# Reading a nanobody interface on a NIPSNAP domain

The target is a NIPSNAP domain-containing protein from Actinomycetes: MTAYELRIYEAATGKMALLKDALRELAAPLMAEYGMRIAGLWSTTDDRVLYWVVEHHGTGDPDANWHGFHEDPRWTKGLAERTKGDSFVAGTQSIPLAGVAGFPPW

The starting binder is a 122-residue nanobody (VHH): QVQLQESGGGLVQAGGSLRLSCAASGTISSIRNAGWYRQAPGKEREFVATITSSGKAEYADSVKGRFTISRDNAKNTVYLQMNSLKPEDTAVYYCAVILDTGGGLGFEPFYWGQGTQVTVSS

Structure prediction before any mutation:
Amino acid sequence: MTAYELRIYEAATGKMALLKDALRELAAPLMAEYGMRIAGLWSTTDDRVLYWVVEHHGTGDPDANWHGFHEDPRWTKGLAERTKGDSFVAGTQSIPLAGVAGFPPW
Amino acid sequence: QVQLQESGGGLVQAGGSLRLSCAASGTISSIRNAGWYRQAPGKEREFVATITSSGKAEYADSVKGRFTISRDNAKNTVYLQMNSLKPEDTAVYYCAVILDTGGGLGFEPFYWGQGTQVTVSS
Repeated sequence: MTAYELRIYEAATGKMALLKDALRELAAPLMAEYGMRIAGLWSTTDDRVLYWVVEHHGTGDPDANWHGFHEDPRWTKGLAERTKGDSFVAGTQSIPLAGVAGFPPW
Repeated sequence: QVQLQESGGGLVQAGGSLRLSCAASGTISSIRNAGWYRQAPGKEREFVATITSSGKAEYADSVKGRFTISRDNAKNTVYLQMNSLKPEDTAVYYCAVILDTGGGLGFEPFYWGQGTQVTVSS
């Protein structure tokens, strides 16, 4: 069973480009190794907030997938090196989603 | 409000050791990830060490083998043991943490300490 979540990231002032780079270059490839795929990623037209959907594959537990990802040294060291302790986000939210019958997630 | 307090800095001779502490208060959340960063005068802040909730540590190349990050989850406290200190290690050291607020998310906001000065004399 595929699980989805909507993630809403408010970029910290001046950090949106760095946030997008980190998602594309660091997070997305590693997420794939933990049973997660970015199904879509959008910014608001004022480029202040990212809306993105994560697909959790198979019968994988989303919490276990994220835990594994957060424990991976490629992520923890890469994040520390890129951010140097300055948050790229001012706020985050996650909303679990279910597919609606007749509307394929493809 | 979440507050972080670093302590343990000071003046030490080259080759000496210091142990930094960073205690989180004002929250019921556990620390998920923590790190130490440092900033020397006239330089950009740089990564020193990071530690996960399970205790997996990573280090900057410049400190690997000399510094050890650790944590005490019961005290919501993170430590940096600094051995074989060099004058190049002179900086203000900052603790930054990501709290475990549920949701398991990647780029949660960091909470910062005020910094503690480490000065290594030759």

The nanobody sits against a helical stretch of the target around H70, E71 and T76, and the loop from K84 to V89. Its framework and all three CDR loops take part. Numbering is sequential along each chain, with no antibody scheme applied.

All structures and binding effects here are computed, not measured. Each candidate makes one binder substitution in the incumbent, the best design so far, and is compared with it.

## 1. T52Y

Q: T52 in CDR2 hydrogen-bonds to target E71 and packs against E71 and T76. What happens with tyrosine?

A: The candidate ranks far lower. No reliable pose emerges, so its contacts cannot be read. The ring may be too large for this spot.

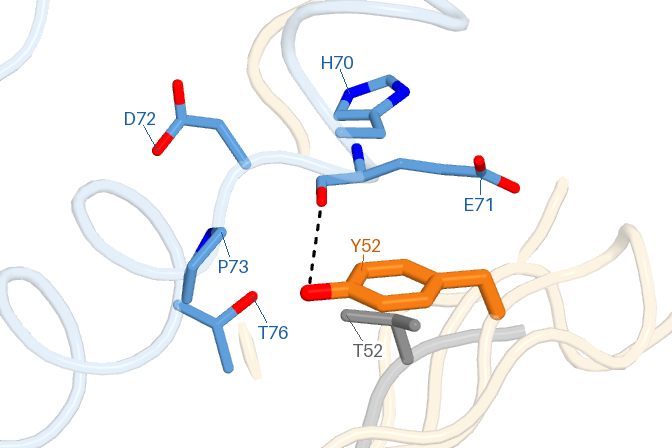
T52Y near target H70, E71 and T76, with the old side chain in gray, the new one in orange and target residues in blue. Throughout, dashed lines are the polar contacts of just the one model drawn; only those that persist from model to model count as bonds in the text.

## 2. R32Y

Q: R32 in CDR1 rests against target H70. How does tyrosine compare?

A: The calculation disfavors it. Y32 still meets H70, but binder R45 loses its salt bridge to target D86, and Y37 leaves target K84 and G85. These distant losses suggest a shift in how the nanobody sits.

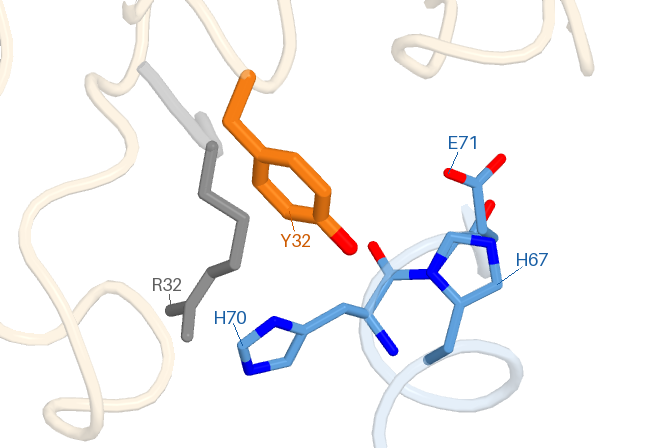
R32Y beside target H67, H70 and E71.

## 3. T52W

Q: What if tryptophan replaces T52, the neighbor of target E71 and T76?

A: This is predicted to be severely damaging, again with no trustworthy pose. Both aromatics give up threonine's small polar side chain, which probably suits the space beside E71.

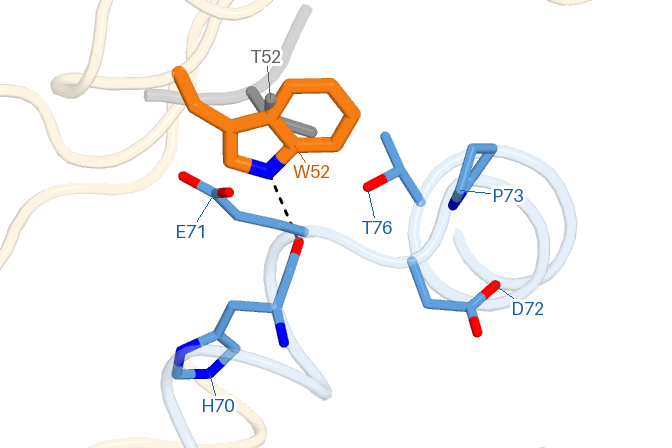
T52W near target H70, E71 and T76.

## 4. P109L

Q: P109 in CDR3 packs against target V89. What does leucine do?

A: It ranks lower. L109 only grazes target S87 and V89, and binder E44 loses its salt bridge to target K84. Proline's rigid ring may help shape the loop.

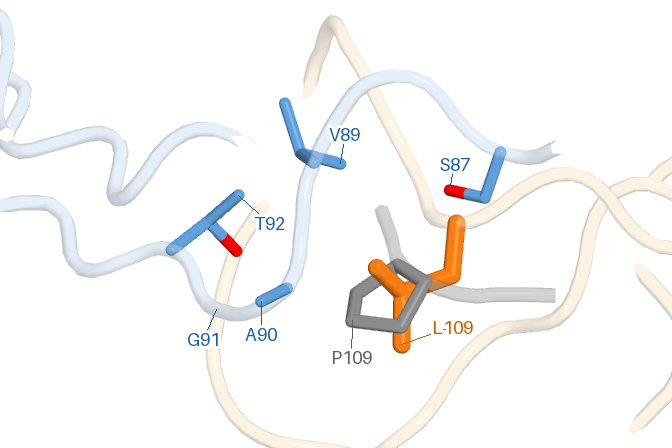
P109L beside target S87, V89 and T92.

## 5. Y59R

Q: Y59 in CDR2 makes only faint contact with target K77. How does arginine fare?

A: The substitution is predicted to be harmless, but offers no gain and is not kept. R59 is just as peripheral, so this side chain seems to matter little.

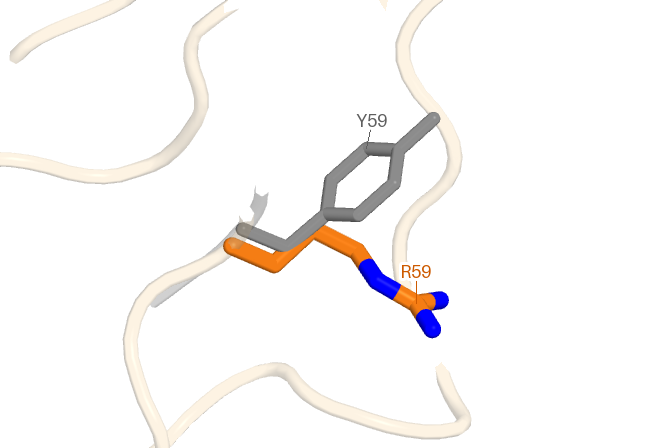
Y59R, with no target residue near enough to draw.

## 6. F110R

Q: F110 in CDR3 packs against target T83 and G85, and its backbone hydrogen-bonds to S87. What follows from arginine?

A: The candidate ranks higher and becomes the incumbent. R110 merely brushes the target, including G85, D86 and S87. Meanwhile, binder L105 leaves target R7 and settles against L23, A27 and W52. The gain may come from this hydrophobic repacking. A positive charge could also suit nearby D86, although R110 forms no salt bridge.

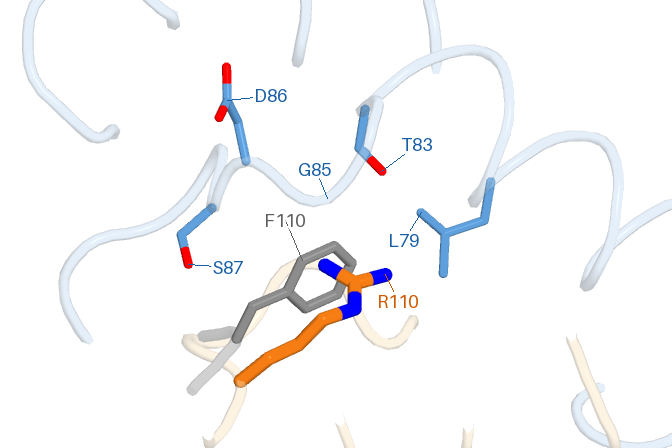
F110R near target T83, G85, D86 and S87.

## 7. G102D

Q: G102 in CDR3 skims target H70. What is the effect of aspartate?

A: The ranking hardly moves, and the incumbent stays. D102 has no consistent target contact, so its charge probably faces solvent.

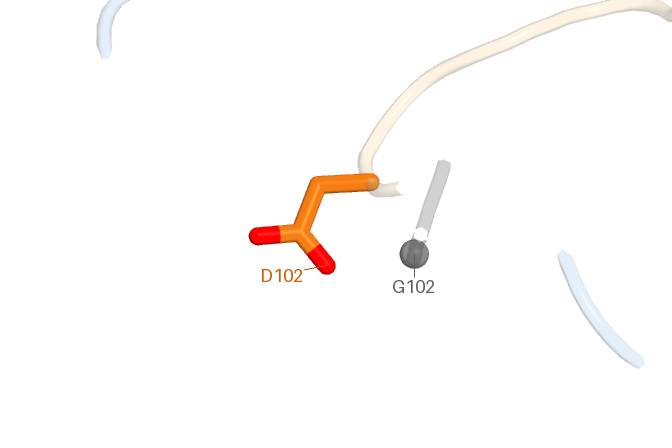
G102D, with no target residue within drawing range.

## 8. E108L

Q: E108 in CDR3 lies against target T92. How does leucine perform?

A: It is predicted to destabilize the complex. L108 still touches T92, but binder L105 loses a backbone hydrogen bond to target W75, and F107 loses target T83. A polar side chain plausibly suits threonine's hydroxyl better.

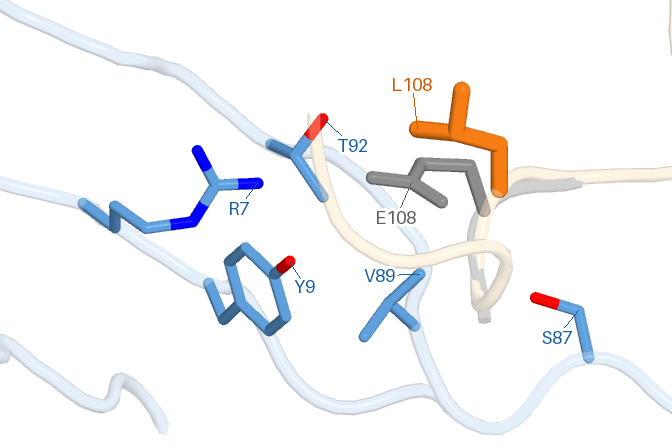
E108L near target R7, Y9 and T92.

## 9. G103R

Q: G103 in CDR3 lightly touches target R7, W66 and H70. What does arginine bring?

A: The calculation favors it, and it joins F110R in the incumbent. R103 forms salt bridges with target E5 and D63 and packs against W66. Its long, positive side chain reaches acids that glycine cannot, which likely explains the gain.

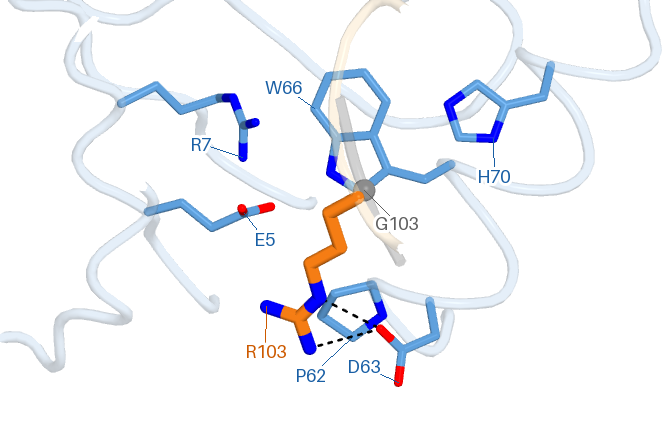
G103R among target E5, D63 and W66.

## 10. T50V

Q: T50 in CDR2 packs against target T76. What happens when valine replaces its hydroxyl with a methyl?

A: The swap is predicted to be tolerated, without benefit, and is not kept. V50 makes the same contact, suggesting that shape matters more than the hydroxyl.

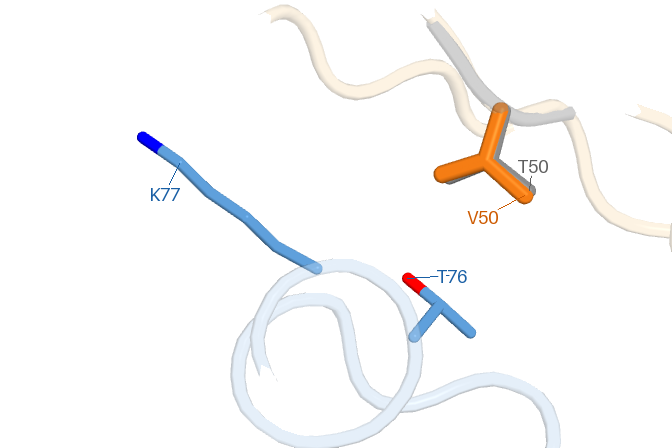
T50V beside target T76 and K77.

## 11. S54Y

Q: S54 in CDR2 hydrogen-bonds to target E71. How does tyrosine do?

A: It ranks lower. Y54 adds a hydrogen bond and packing with target H67, but now bonds to E71 through its backbone. Serine's short side-chain bond may be worth more than these additions.

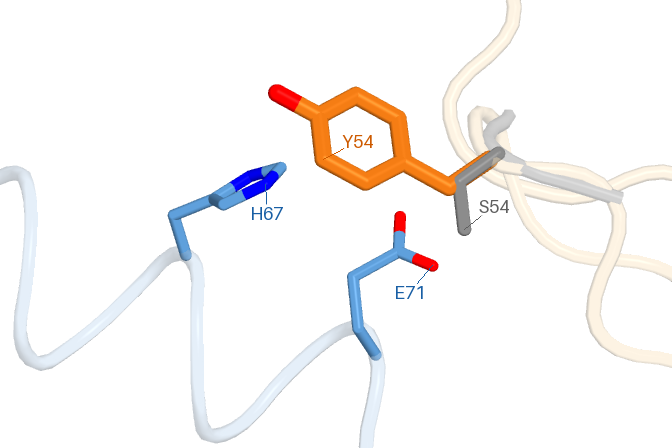
S54Y beside target H67 and E71.

## 12. L105F

Q: L105 in CDR3 fills a pocket of target Y9, L23, A27, W52, W66, F69 and W75, with backbone hydrogen bonds to Y9 and W75. What does phenylalanine do?

A: The change is predicted to be harmful. F105 packs only against W66 and W75 and loses those backbone bonds. The flat ring apparently cannot enter as far as branched leucine.

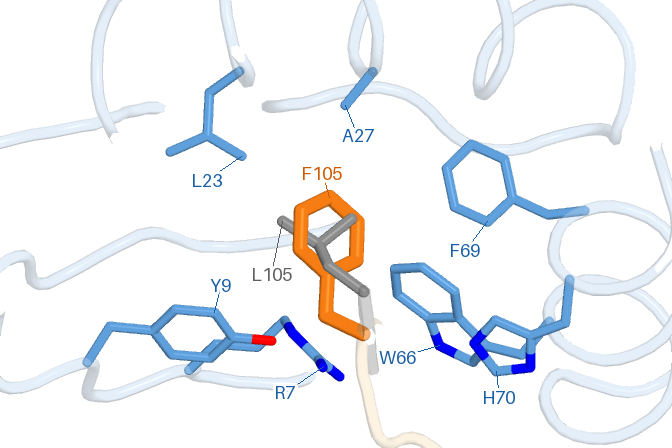
L105F near target Y9, L23, A27, W66 and F69.

## 13. G106D

Q: G106 in CDR3 just brushes target L79. What happens with aspartate?

A: This is predicted to be advantageous, and the incumbent becomes G103R/G106D/F110R. D106 only skims target H70, W75 and L79, so its own contacts do not explain the gain. Binder R103 adds packing with target E5 and E108 hydrogen-bonds to target T92, while L105 loses its backbone bond to W75. The loop may be settling differently.

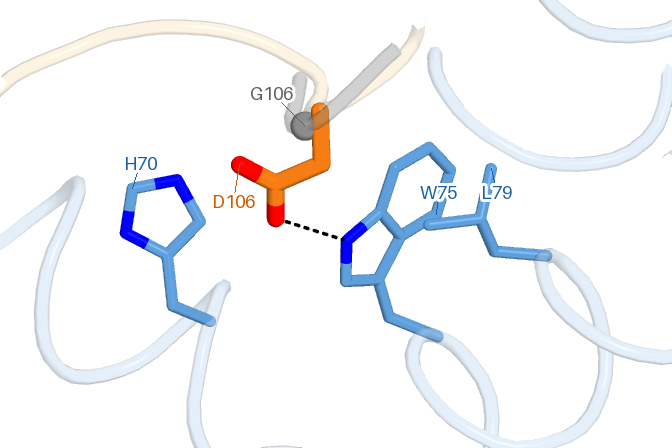
G106D near target H70, W75 and L79.

## 14. D106A

Q: D106 makes glancing contact with target H70, W75 and L79. How does alanine compare?

A: It ranks lower. A106 packs against W75, but neighboring F107 loses target T83 and its backbone bonds to S87 and F88. Since aspartate outranks both glycine and alanine, its polar side chain may help position the loop.

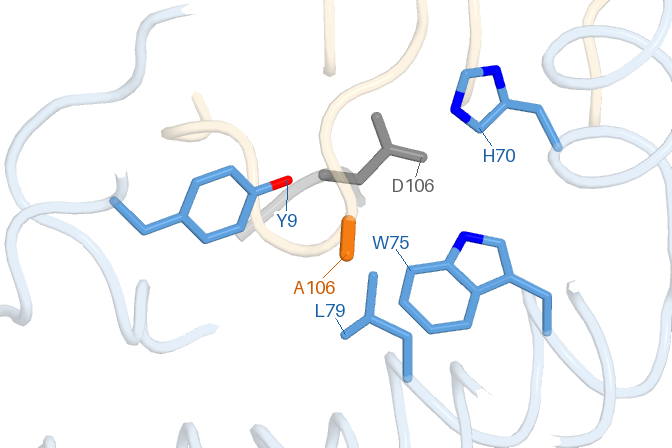
D106A near target H70, W75 and L79.

## 15. P109M

Q: In the incumbent, P109 packs against target S87. What is the result with methionine?

A: The calculation disfavors it. M109 trades that packing for a backbone hydrogen bond to S87, and binder S53 loses its backbone bond to target E71. As with leucine, losing proline's constraint is a plausible cause.

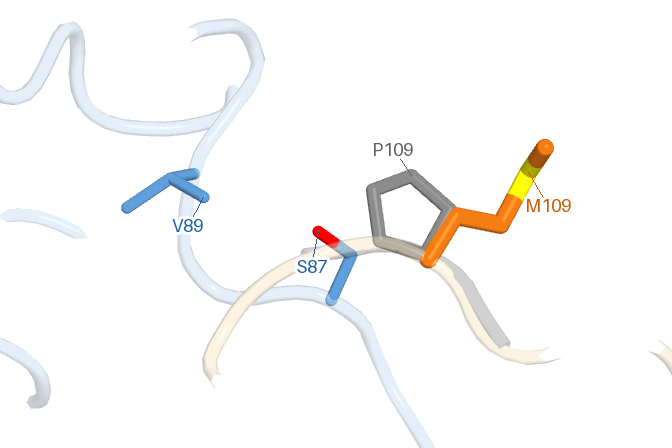
P109M beside target S87 and V89.

## 16. N33T

Q: N33 in CDR1 scarcely reaches target T76. What does threonine change?

A: The candidate ranks about level and is not adopted. T33 is equally marginal, so exchanging these small polar residues seems to cost little.

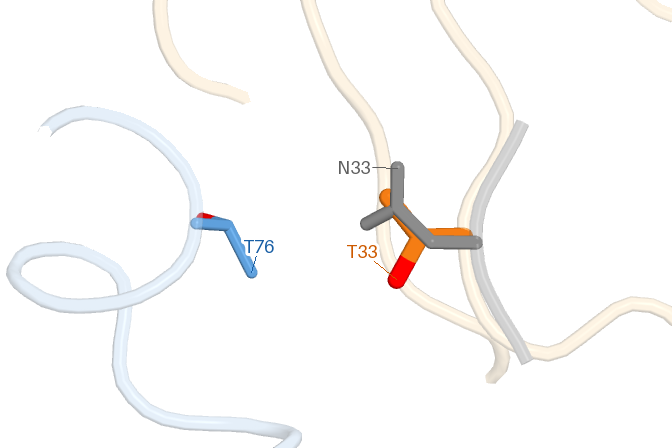
N33T near target T76.

## 17. F107A

Q: F107 in CDR3 packs against target L19, A22, W75, L79, T83, F88 and V89, and its backbone bonds to S87, F88 and V89. How does alanine fare?

A: It is predicted to destabilize the complex. A107 retains only packing with V89. The ring likely both fills a hydrophobic hollow and holds the backbone against the target loop.

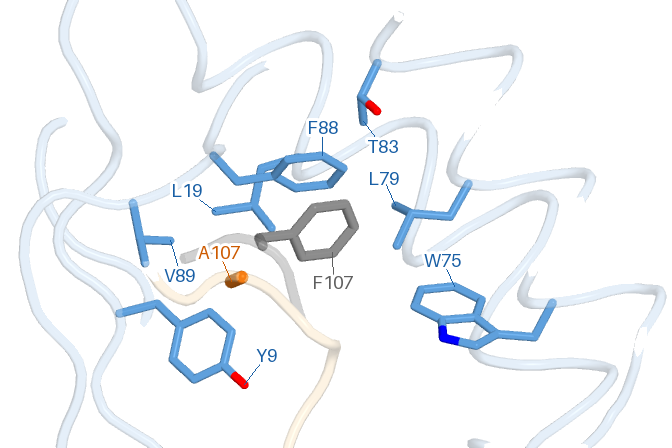
F107A among target L19, W75, L79, F88 and V89.

## 18. R110V

Q: R110 now packs against target G85. What happens with valine?

A: The candidate ranks much lower. V110 hardly reaches G85, binder F107 loses its backbone pairing with target V89, and P109 leaves target S87. With arginine ahead of both phenylalanine and valine, this polar loop seems to prefer a long, charged neighbor.

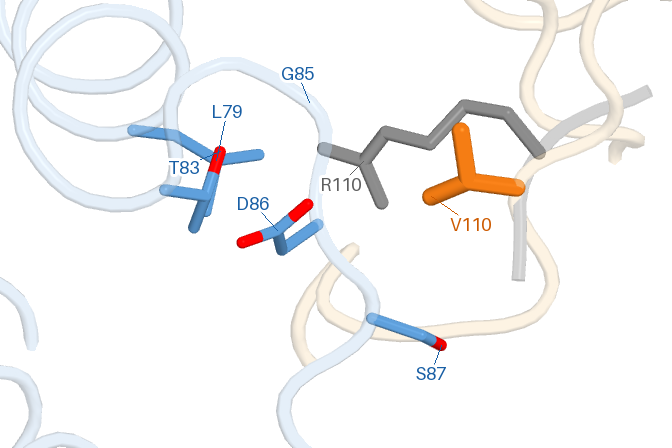
R110V near target G85, D86 and S87.

## 19. L105Y

Q: L105 occupies the pocket around target L23, A27, W52 and F69, with a backbone bond to Y9. What does tyrosine do?

A: It is predicted to be very harmful. Y105 abandons the pocket for target T92, and binder R103 loses its salt bridge to target E5. Like phenylalanine, it probably fits poorly, and its hydroxyl would be costly to bury.

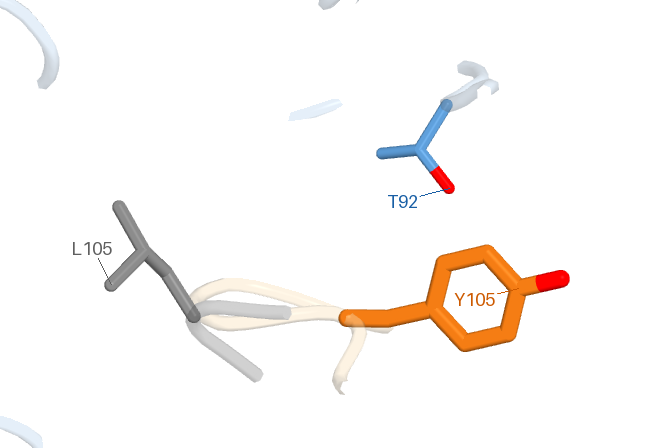
L105Y near target T92, with the old binder laid onto the new pose.

## The best design and what the target wants

The best design, G103R/G106D/F110R, ranks far higher than the start and has a confidently predicted interface.

Its sequence is: QVQLQESGGGLVQAGGSLRLSCAASGTISSIRNAGWYRQAPGKEREFVATITSSGKAEYADSVKGRFTISRDNAKNTVYLQMNSLKPEDTAVYYCAVILDTGRGLDFEPRYWGQGTQVTVSS

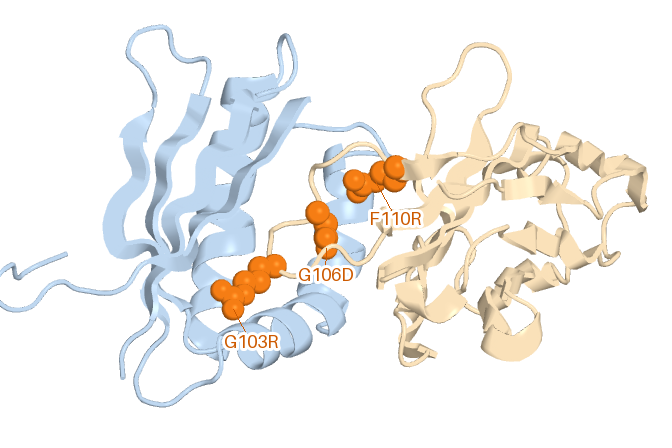
The whole final complex, with the target in pale blue, the binder in pale orange and the side chains that differ from the start as orange spheres.

The predictions favor a CDR3 with two hydrophobic anchors: leucine at 105 in the pocket around target L23, A27 and W52, and phenylalanine at 107 against target L19, L79 and F88. Around these, they favor arginine at 103 for target E5 and D63, aspartate at 106, glutamate at 108 beside target T92, proline at 109 and arginine at 110.

Outside CDR3, they favor small hydroxyl side chains at 52 and 54 for target E71, and arginine over tyrosine at 32 beside target H70. Framework E44 and R45 form modelled salt bridges with target K84 and D86, though neither position is tested. Positions 33, 50, 59 and 102 each accept the one alternative tried, without gain.

The calculations argue against aromatic rings at 52, 54 and 105, against shrinking F107, and against swapping in the nonpolar residues tried at 106, 108, 109 and 110.